# Reshaping a nanobody against a RelE family toxin

The surface this nanobody covered lay near the N-terminus of a type II toxin-antitoxin system RelE family toxin from Roseobacteraceae. It comprised a strand and the neighbouring helices, with hydrophobic side chains bordered by charged ones. All structures and binding outcomes here were predicted, not measured.

Target sequence: MKFEILFRSAAMKQFQALSKTDQRLVAAKIDKLGEDASPAGSKKLKGHDSLWRIRSGSLRVVYLQPDSEGRIFILKIGNRGRIYRNL

Starting nanobody: EVQLLESGGGLVQAGDSLRLSCAASGRTFGIYRMGWFRQAPGKEREFVAAIHLLIGDTYYADSVKGRFTISRDNAKNTVYLQMNSLKPEDTAIYYCAASRSFGTGGVPLEEYYLYWGQGTQVTVSS

Predicted structure:
Amino acid sequence: MKFEILFRSAAMKQFQALSKTDQRLVAAKIDKLGEDASPAGSKKLKGHDSLWRIRSGSLRVVYLQPDSEGRIFILKIGNRGRIYRNL
Amino acid sequence: EVQLLESGGGLVQAGDSLRLSCAASGRTFGIYRMGWFRQAPGKEREFVAAIHLLIGDTYYADSVKGRFTISRDNAKNTVYLQMNSLKPEDTAIYYCAASRSFGTGGVPLEEYYLYWGQGTQVTVSS
Repeated sequence: MKFEILFRSAAMKQFQALSKTDQRLVAAKIDKLGEDASPAGSKKLKGHDSLWRIRSGSLRVVYLQPDSEGRIFILKIGNRGRIYRNL
Repeated sequence: EVQLLESGGGLVQAGDSLRLSCAASGRTFGIYRMGWFRQAPGKEREFVAAIHLLIGDTYYADSVKGRFTISRDNAKNTVYLQMNSLKPEDTAIYYCAASRSFGTGGVPLEEYYLYWGQGTQVTVSS
């Protein structure tokens, strides 16, 4: 695995609130970030230097590109409408 | 960094039950998988059971399915192995192991577990 995955507190709570089915689908997408921080279907968020998102159905995962130590921080998980607030 | 402390091993008779505990301390943030491996005398260390701490999925070696149950208490950073219907062939040193690999597959590749306890002896007499 190329990158270590770390959840911020908000993202952990959001992940834990998902249904089991959504947890598994989102977890599979997050696992792929450990090998490729810019996978197919990822998108850089405008106005932020290192913020990107991936999709899992209607859900979005907002994360930072790897830091100098190879760590990817997962910041938020949620539906598209409100997920980009307070970034 | 991460320290793992096993407890609950001992000497029991065939058919008995034991519950092993593994408490994680230190830098536990980012540990996503924990599990149990065992090594009997003269044999290679083998996978027993694992749990994904975030999604809760559990995985078992065929030799222990239906008899052993792994569980977690995330508030205590602790996993448990409930071992029922113990057999002499379950005799081994049981090691707790932990991984930062987020992985969603059930395959318990030993090299993915970077943190190991010192082990606890389980002896099952006939």

Residues are numbered sequentially along each chain, not by an antibody scheme. Each round changed the template, meaning the best design so far, and was compared with it.

## The loops across the strand and helices

Round 1 changed Gly30 to Ser and Tyr32 to His in CDR1. Gly30 had grazed target Leu6, while Tyr32 had packed against target Ile5 and Phe7 and hydrogen-bonded to the Ile5 backbone. The variant's affinity was estimated to be lower than the template's. His32 only brushed Ile5, Ser30 added little, and binder Arg27 lost its salt bridge to target Glu4. The smaller ring may have fallen short, though the changes were not separated.

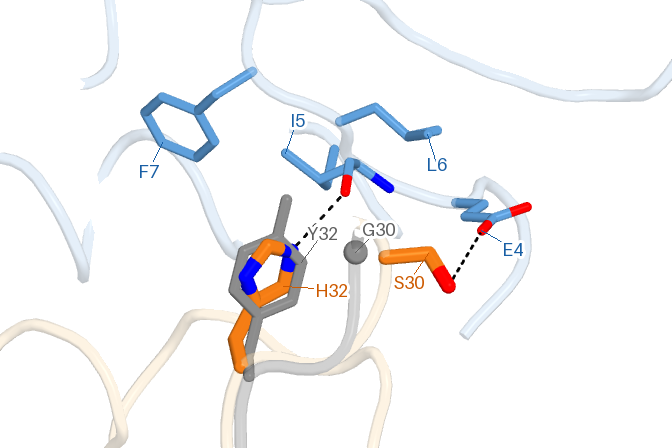
Tyr32 to His and Gly30 to Ser near target Glu4 to Phe7, with old side chains gray, new ones orange and target residues blue. In every panel, a dashed line is a polar contact in that particular model; the text counts only contacts that most of the models share.

Round 2 changed Arg33 to Gly in CDR1 and Thr104 to Ser in CDR3. Arg33 had no steady target contact; Thr104 rested on target Ala27. Carrying both, the nanobody was predicted to be a weaker binder. It could not be placed confidently, leaving the cause unclear.

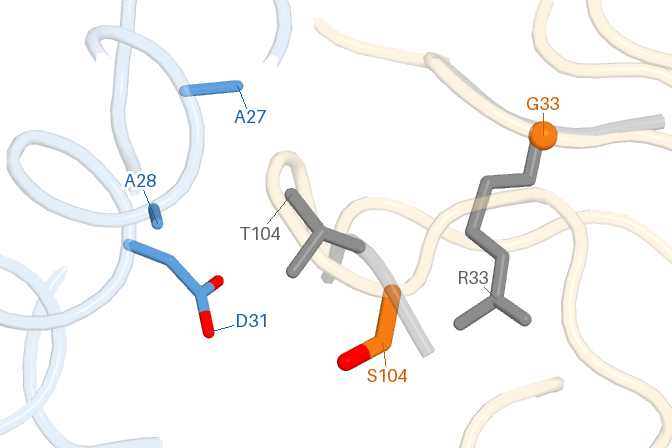
Thr104 to Ser and Arg33 to Gly, with target Ala27, Ala28 and Asp31.

Round 3 changed Ile55 to Glu in CDR2. The isoleucine had packed against target Phe15, and its backbone had hydrogen-bonded to target Lys20. The change produced a large loss in predicted binding. No reliable arrangement emerged; a charge was probably costly against that aromatic ring.

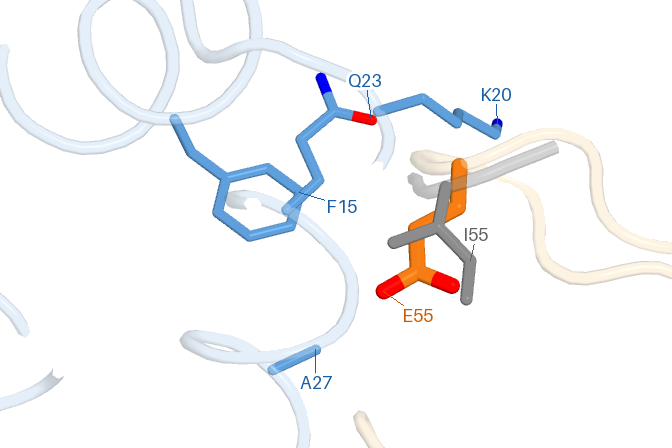
Ile55 to Glu, with target Phe15, Lys20, Gln23 and Ala27.

Round 4 changed Phe29 to Ser in CDR1 and Leu114 to Asp in CDR3. Phe29 had leaned on target Leu6; Leu114 had no steady contact. According to the model, the pair increased binding, and both entered the template. Ser29 merely grazed Leu6, and Asp114 stayed off the target. Binder Phe102 gained a backbone hydrogen bond to target Asp31, and framework Arg72 no longer sat near the like-charged target Lys20. The nanobody may have settled better, but neither change could be credited alone.

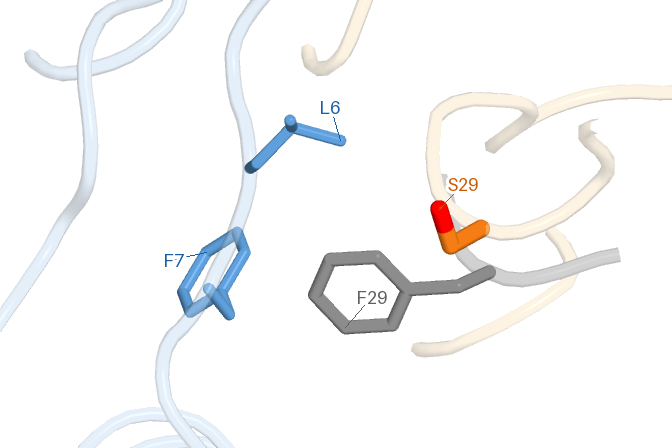
Phe29 to Ser, with target Leu6 and Phe7.

## The polar rim and CDR3

Round 5 changed Arg27 to Thr in CDR1. In this template, the arginine lay near another positive charge, target Arg71. Estimated affinity fell below the template's. Thr27 made no steady contact, and binder Leu54 slipped off target Phe15. Arginine's ability to reach target Glu4, seen in the starting design, may have outweighed the repulsion.

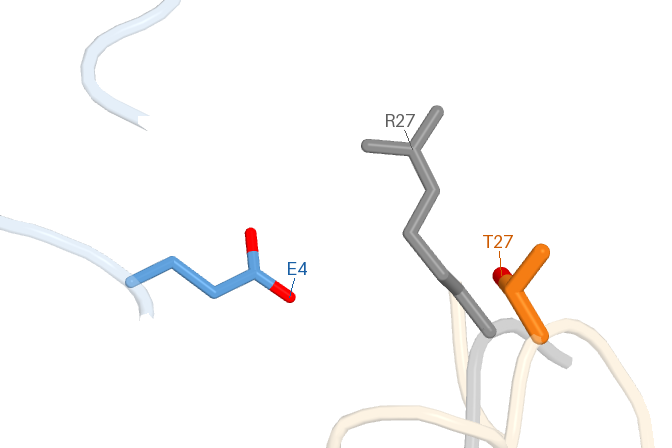
Arg27 to Thr, with target Glu4.

Round 6 changed Asp57 to Glu in CDR2 and Ser101 to Gln in CDR3. Asp57 had formed a salt bridge with target Arg24, and Ser101 had skimmed target Met1 and Asp31. With both, the nanobody was expected to bind more weakly. The bridge survived and Gln101 brushed Met1, but binder Ile55 left target Gln23 and Phe102 lost its bond to Asp31. Either longer side chain might have shifted the loops.

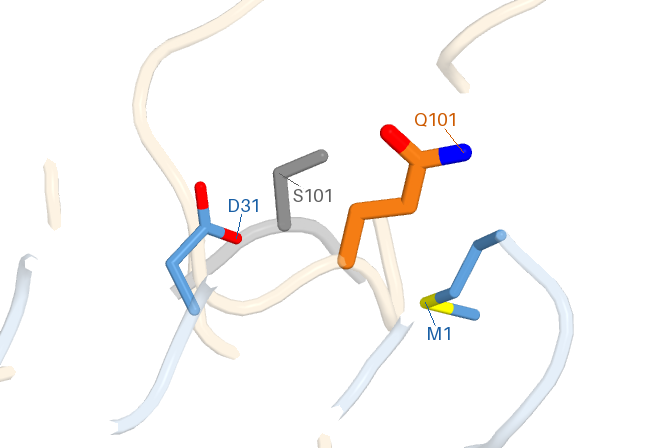
Ser101 to Gln, with target Met1 and Asp31.

Round 7 changed Gly103 to Ser in CDR3, where the glycine backbone had hydrogen-bonded to target Asp31. This produced a loss in computed binding. Serine kept that bond and added its own to Asp31, but binder Ile55 lost its packing on target Gln23. Accommodating a side chain perhaps cost more than the bond returned.

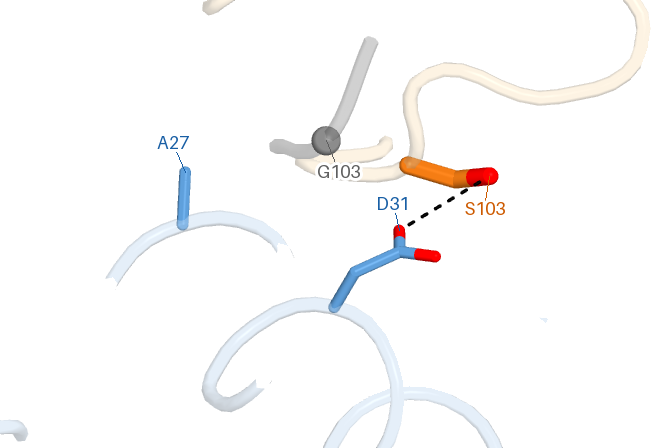
Gly103 to Ser, with target Ala27 and Asp31.

Round 8 changed Arg100, a CDR3 residue packed against target Met1, to Gln. In the model, this decreased binding. Gln100 made only a glancing contact with target Glu4, suggesting that length or charge had mattered.

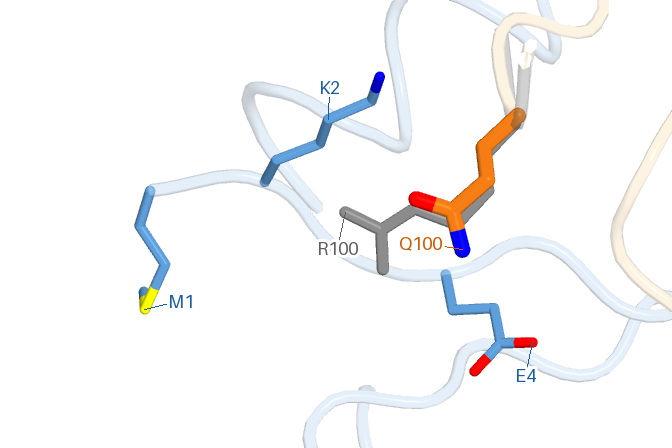
Arg100 to Gln, with target Met1, Lys2 and Glu4.

Round 9 changed the same Arg100 to Met. This variant's affinity was estimated to be lower than the template's. Methionine kept the packing on target Met1, while binder Leu54 lost target Phe15. Both replacements had removed a positive charge near target Glu4, a plausible shared cause.

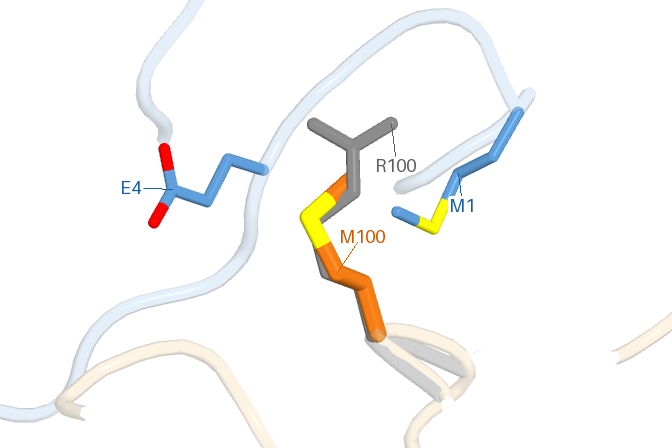
Arg100 to Met, with target Met1 and Glu4.

## Around Phe7, Phe15 and Asp31 of the target

Round 10 changed Tyr32, the binder's ring against target Ile5 and Phe7, to Ile. The nanobody was predicted to be a far weaker binder. Its position became uncertain, probably because isoleucine offered neither the ring nor a hydroxyl for the strand's backbone.

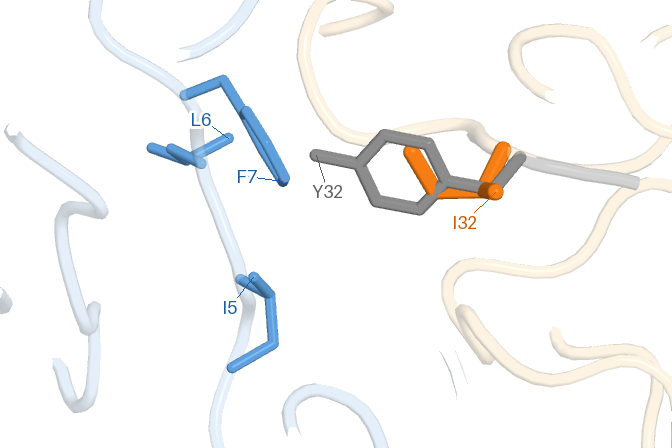
Tyr32 to Ile, with target Ile5, Leu6 and Phe7.

Round 11 changed Leu54 to Gly in CDR2, removing a side chain packed against target Met12 and Phe15. This produced a gain in predicted binding, and Gly54 joined the template. Glycine only skimmed target Phe15 and Gln16, but binder Phe102 now reached Met12. Leucine may have fitted awkwardly despite its contacts.

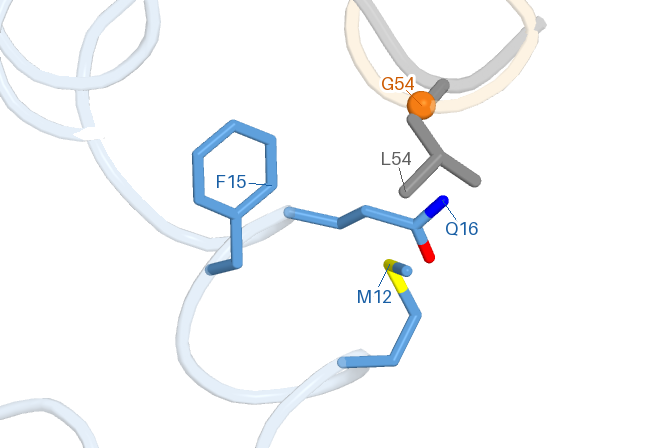
Leu54 to Gly, with target Met12, Phe15 and Gln16.

Round 12 changed Gly56, which had grazed target Lys20 from CDR2, to Thr. According to the model, binding decreased. Threonine likewise only grazed Lys20, while binder Asp57 gained a salt bridge to it. The contacts did not explain the loss.

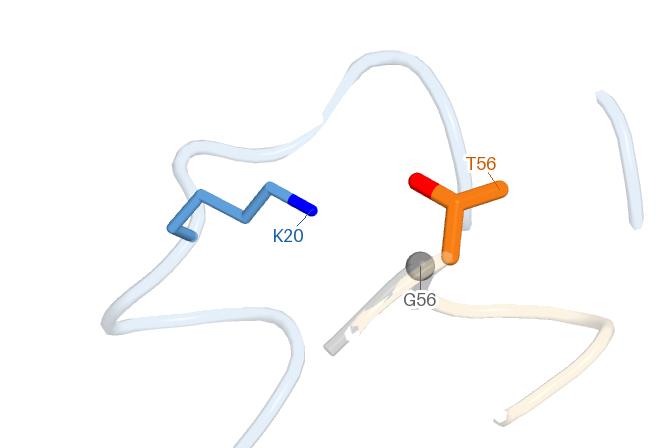
Gly56 to Thr, with target Lys20.

Round 13 changed Gly103, with its backbone bond to target Asp31, to Ala. Affinity was estimated to be below the template's. Alanine pressed against Asp31 without that bond, although binder Arg27 and Arg100 gained salt bridges to target Glu4. Together with the serine result, this suggested little room for a side chain.

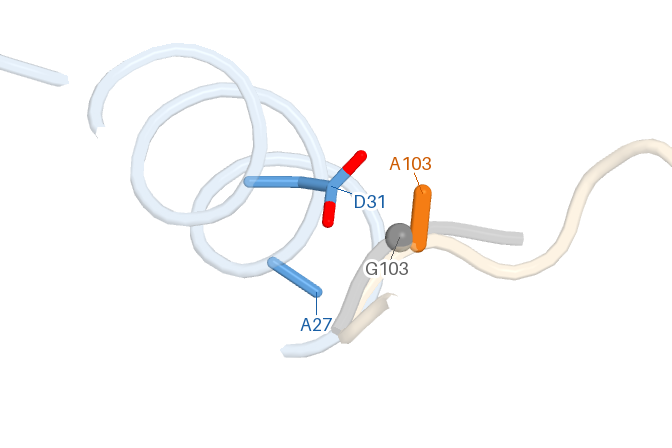
Gly103 to Ala, with target Ala27 and Asp31.

Round 14 changed Tyr32 to Met, replacing its ring and hydroxyl beside target Ile5 and Phe7. The nanobody was expected to bind far more weakly. No dependable placement was found, so a flexible hydrophobic chain apparently could not stand in for tyrosine.

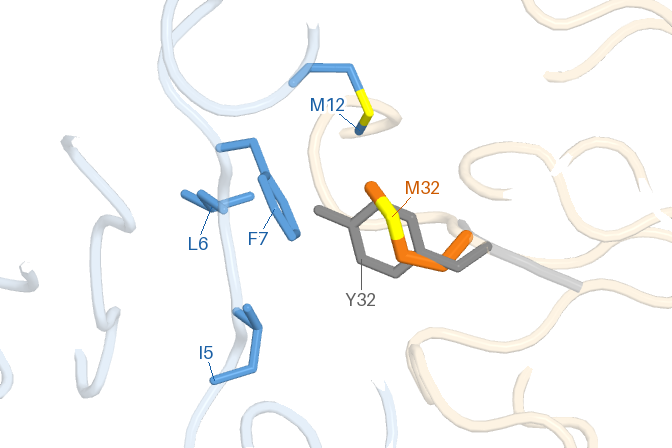
Tyr32 to Met, with target Ile5, Leu6, Phe7 and Met12.

Round 15 changed Phe102 to Val in CDR3. The ring had nestled among target Phe7, Met12, Phe15, Ala27 and Ile30. The change produced a loss in modelled binding. Valine kept the backbone bond to target Asp31 and picked up target Ile5, and binder Asp57 bridged to target Lys20. However, Met12 and Phe15 were out of reach, so valine probably underfilled the hollow.

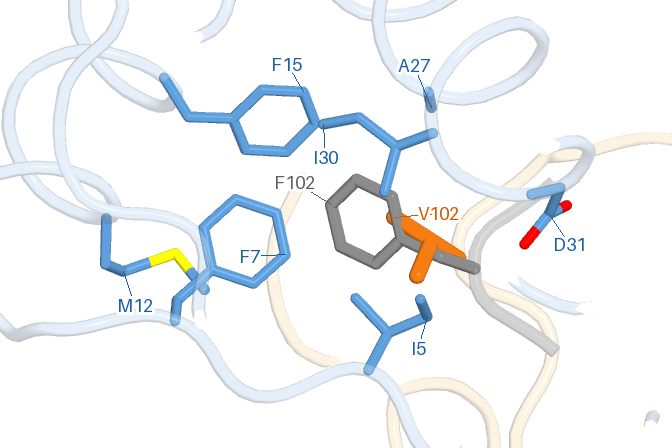
Phe102 to Val, with target Ile5, Phe7, Met12, Phe15, Ala27, Ile30 and Asp31.

Round 16 changed Gly54, in light contact with target Phe15 and Gln16, to Ile. In the model, binding increased, and Ile54 entered the template. It packed against target Met12 and Phe15, while binder Phe102 gave up Met12 and Ile55 gave up target Arg24. Leucine had touched the same residues, so isoleucine's advantage probably lay in shape, since it branches closer to the backbone.

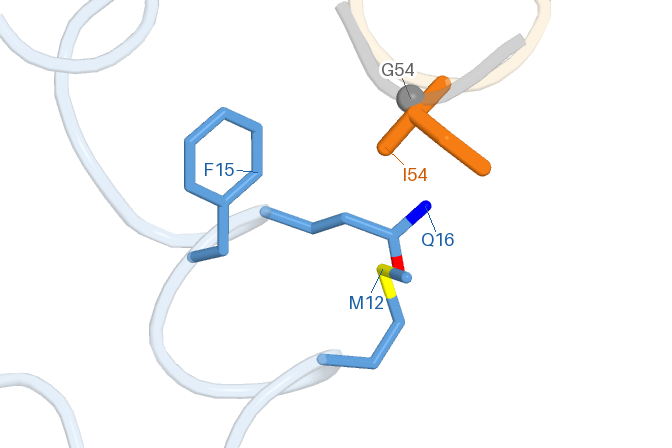
Gly54 to Ile, with target Met12, Phe15 and Gln16.

Round 17 changed Tyr32 to Arg and Ser101 to Gln. Tyr32 still lay against target Ile5 and Phe7, and Ser101 skimmed target Met1 and Asp31. Estimated affinity was far lower than the template's. Arg32 kept the hydrogen bond to the Ile5 backbone but lost the packing, and Gln101 brushed target Lys2 and Asp31. The missing ring was a likely cause, although Gln101 may have contributed.

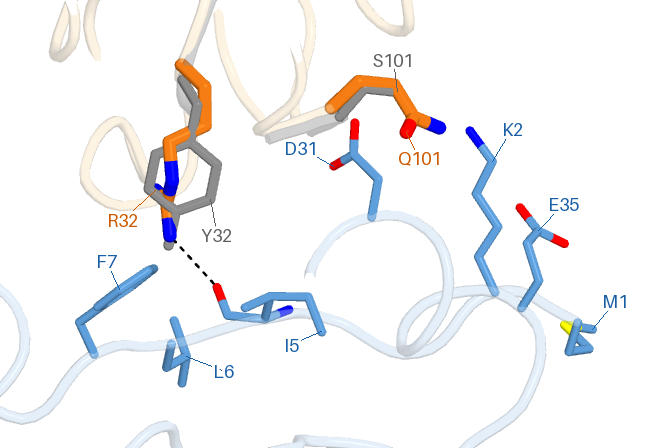
Tyr32 to Arg and Ser101 to Gln, with target Met1, Lys2, Ile5, Leu6, Phe7, Asp31 and Glu35.

## The whole interface

The best design came from round 16 and differed from the start by Phe29 to Ser, Leu54 to Ile and Leu114 to Asp. It was predicted to bind far better than the starting nanobody, with a confidently modelled interface.

Final nanobody: EVQLLESGGGLVQAGDSLRLSCAASGRTSGIYRMGWFRQAPGKEREFVAAIHLIIGDTYYADSVKGRFTISRDNAKNTVYLQMNSLKPEDTAIYYCAASRSFGTGGVPLEEYYDYWGQGTQVTVSS

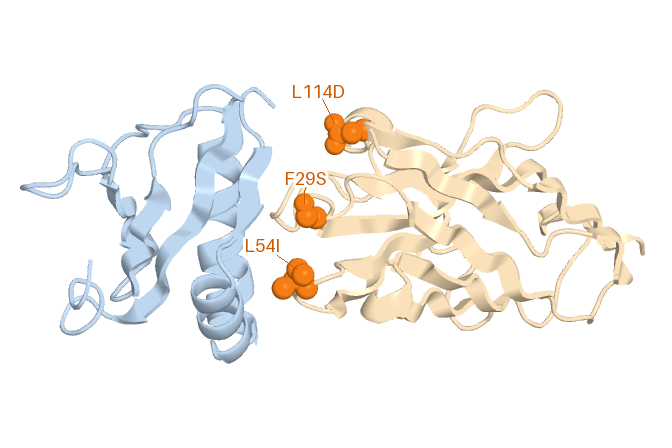
The final complex, with the target pale blue, the binder pale orange and side chains differing from the start as orange spheres.

The predictions favored a hydrophobic core built on binder positions 32, 54, 55 and 102. Tyr32 supplied both a ring against target Ile5 and Phe7 and a hydrogen bond to the strand. Phe102 filled the space among target Phe7, Phe15, Ala27 and Ile30. Ile54 and Ile55 covered target Met12 and Phe15, with shape apparently mattering more than bulk at 54.

Around that core, the predictions favored binder arginines at 27 and 100 near target Glu4, an acidic residue at 57 facing target Arg24, and glycines at 56 and 103, the latter offering its backbone to target Asp31. They argued against replacing Tyr32, shrinking Phe102, placing an acid at 55, or accepting a change simply because it added a hydrogen bond or salt bridge.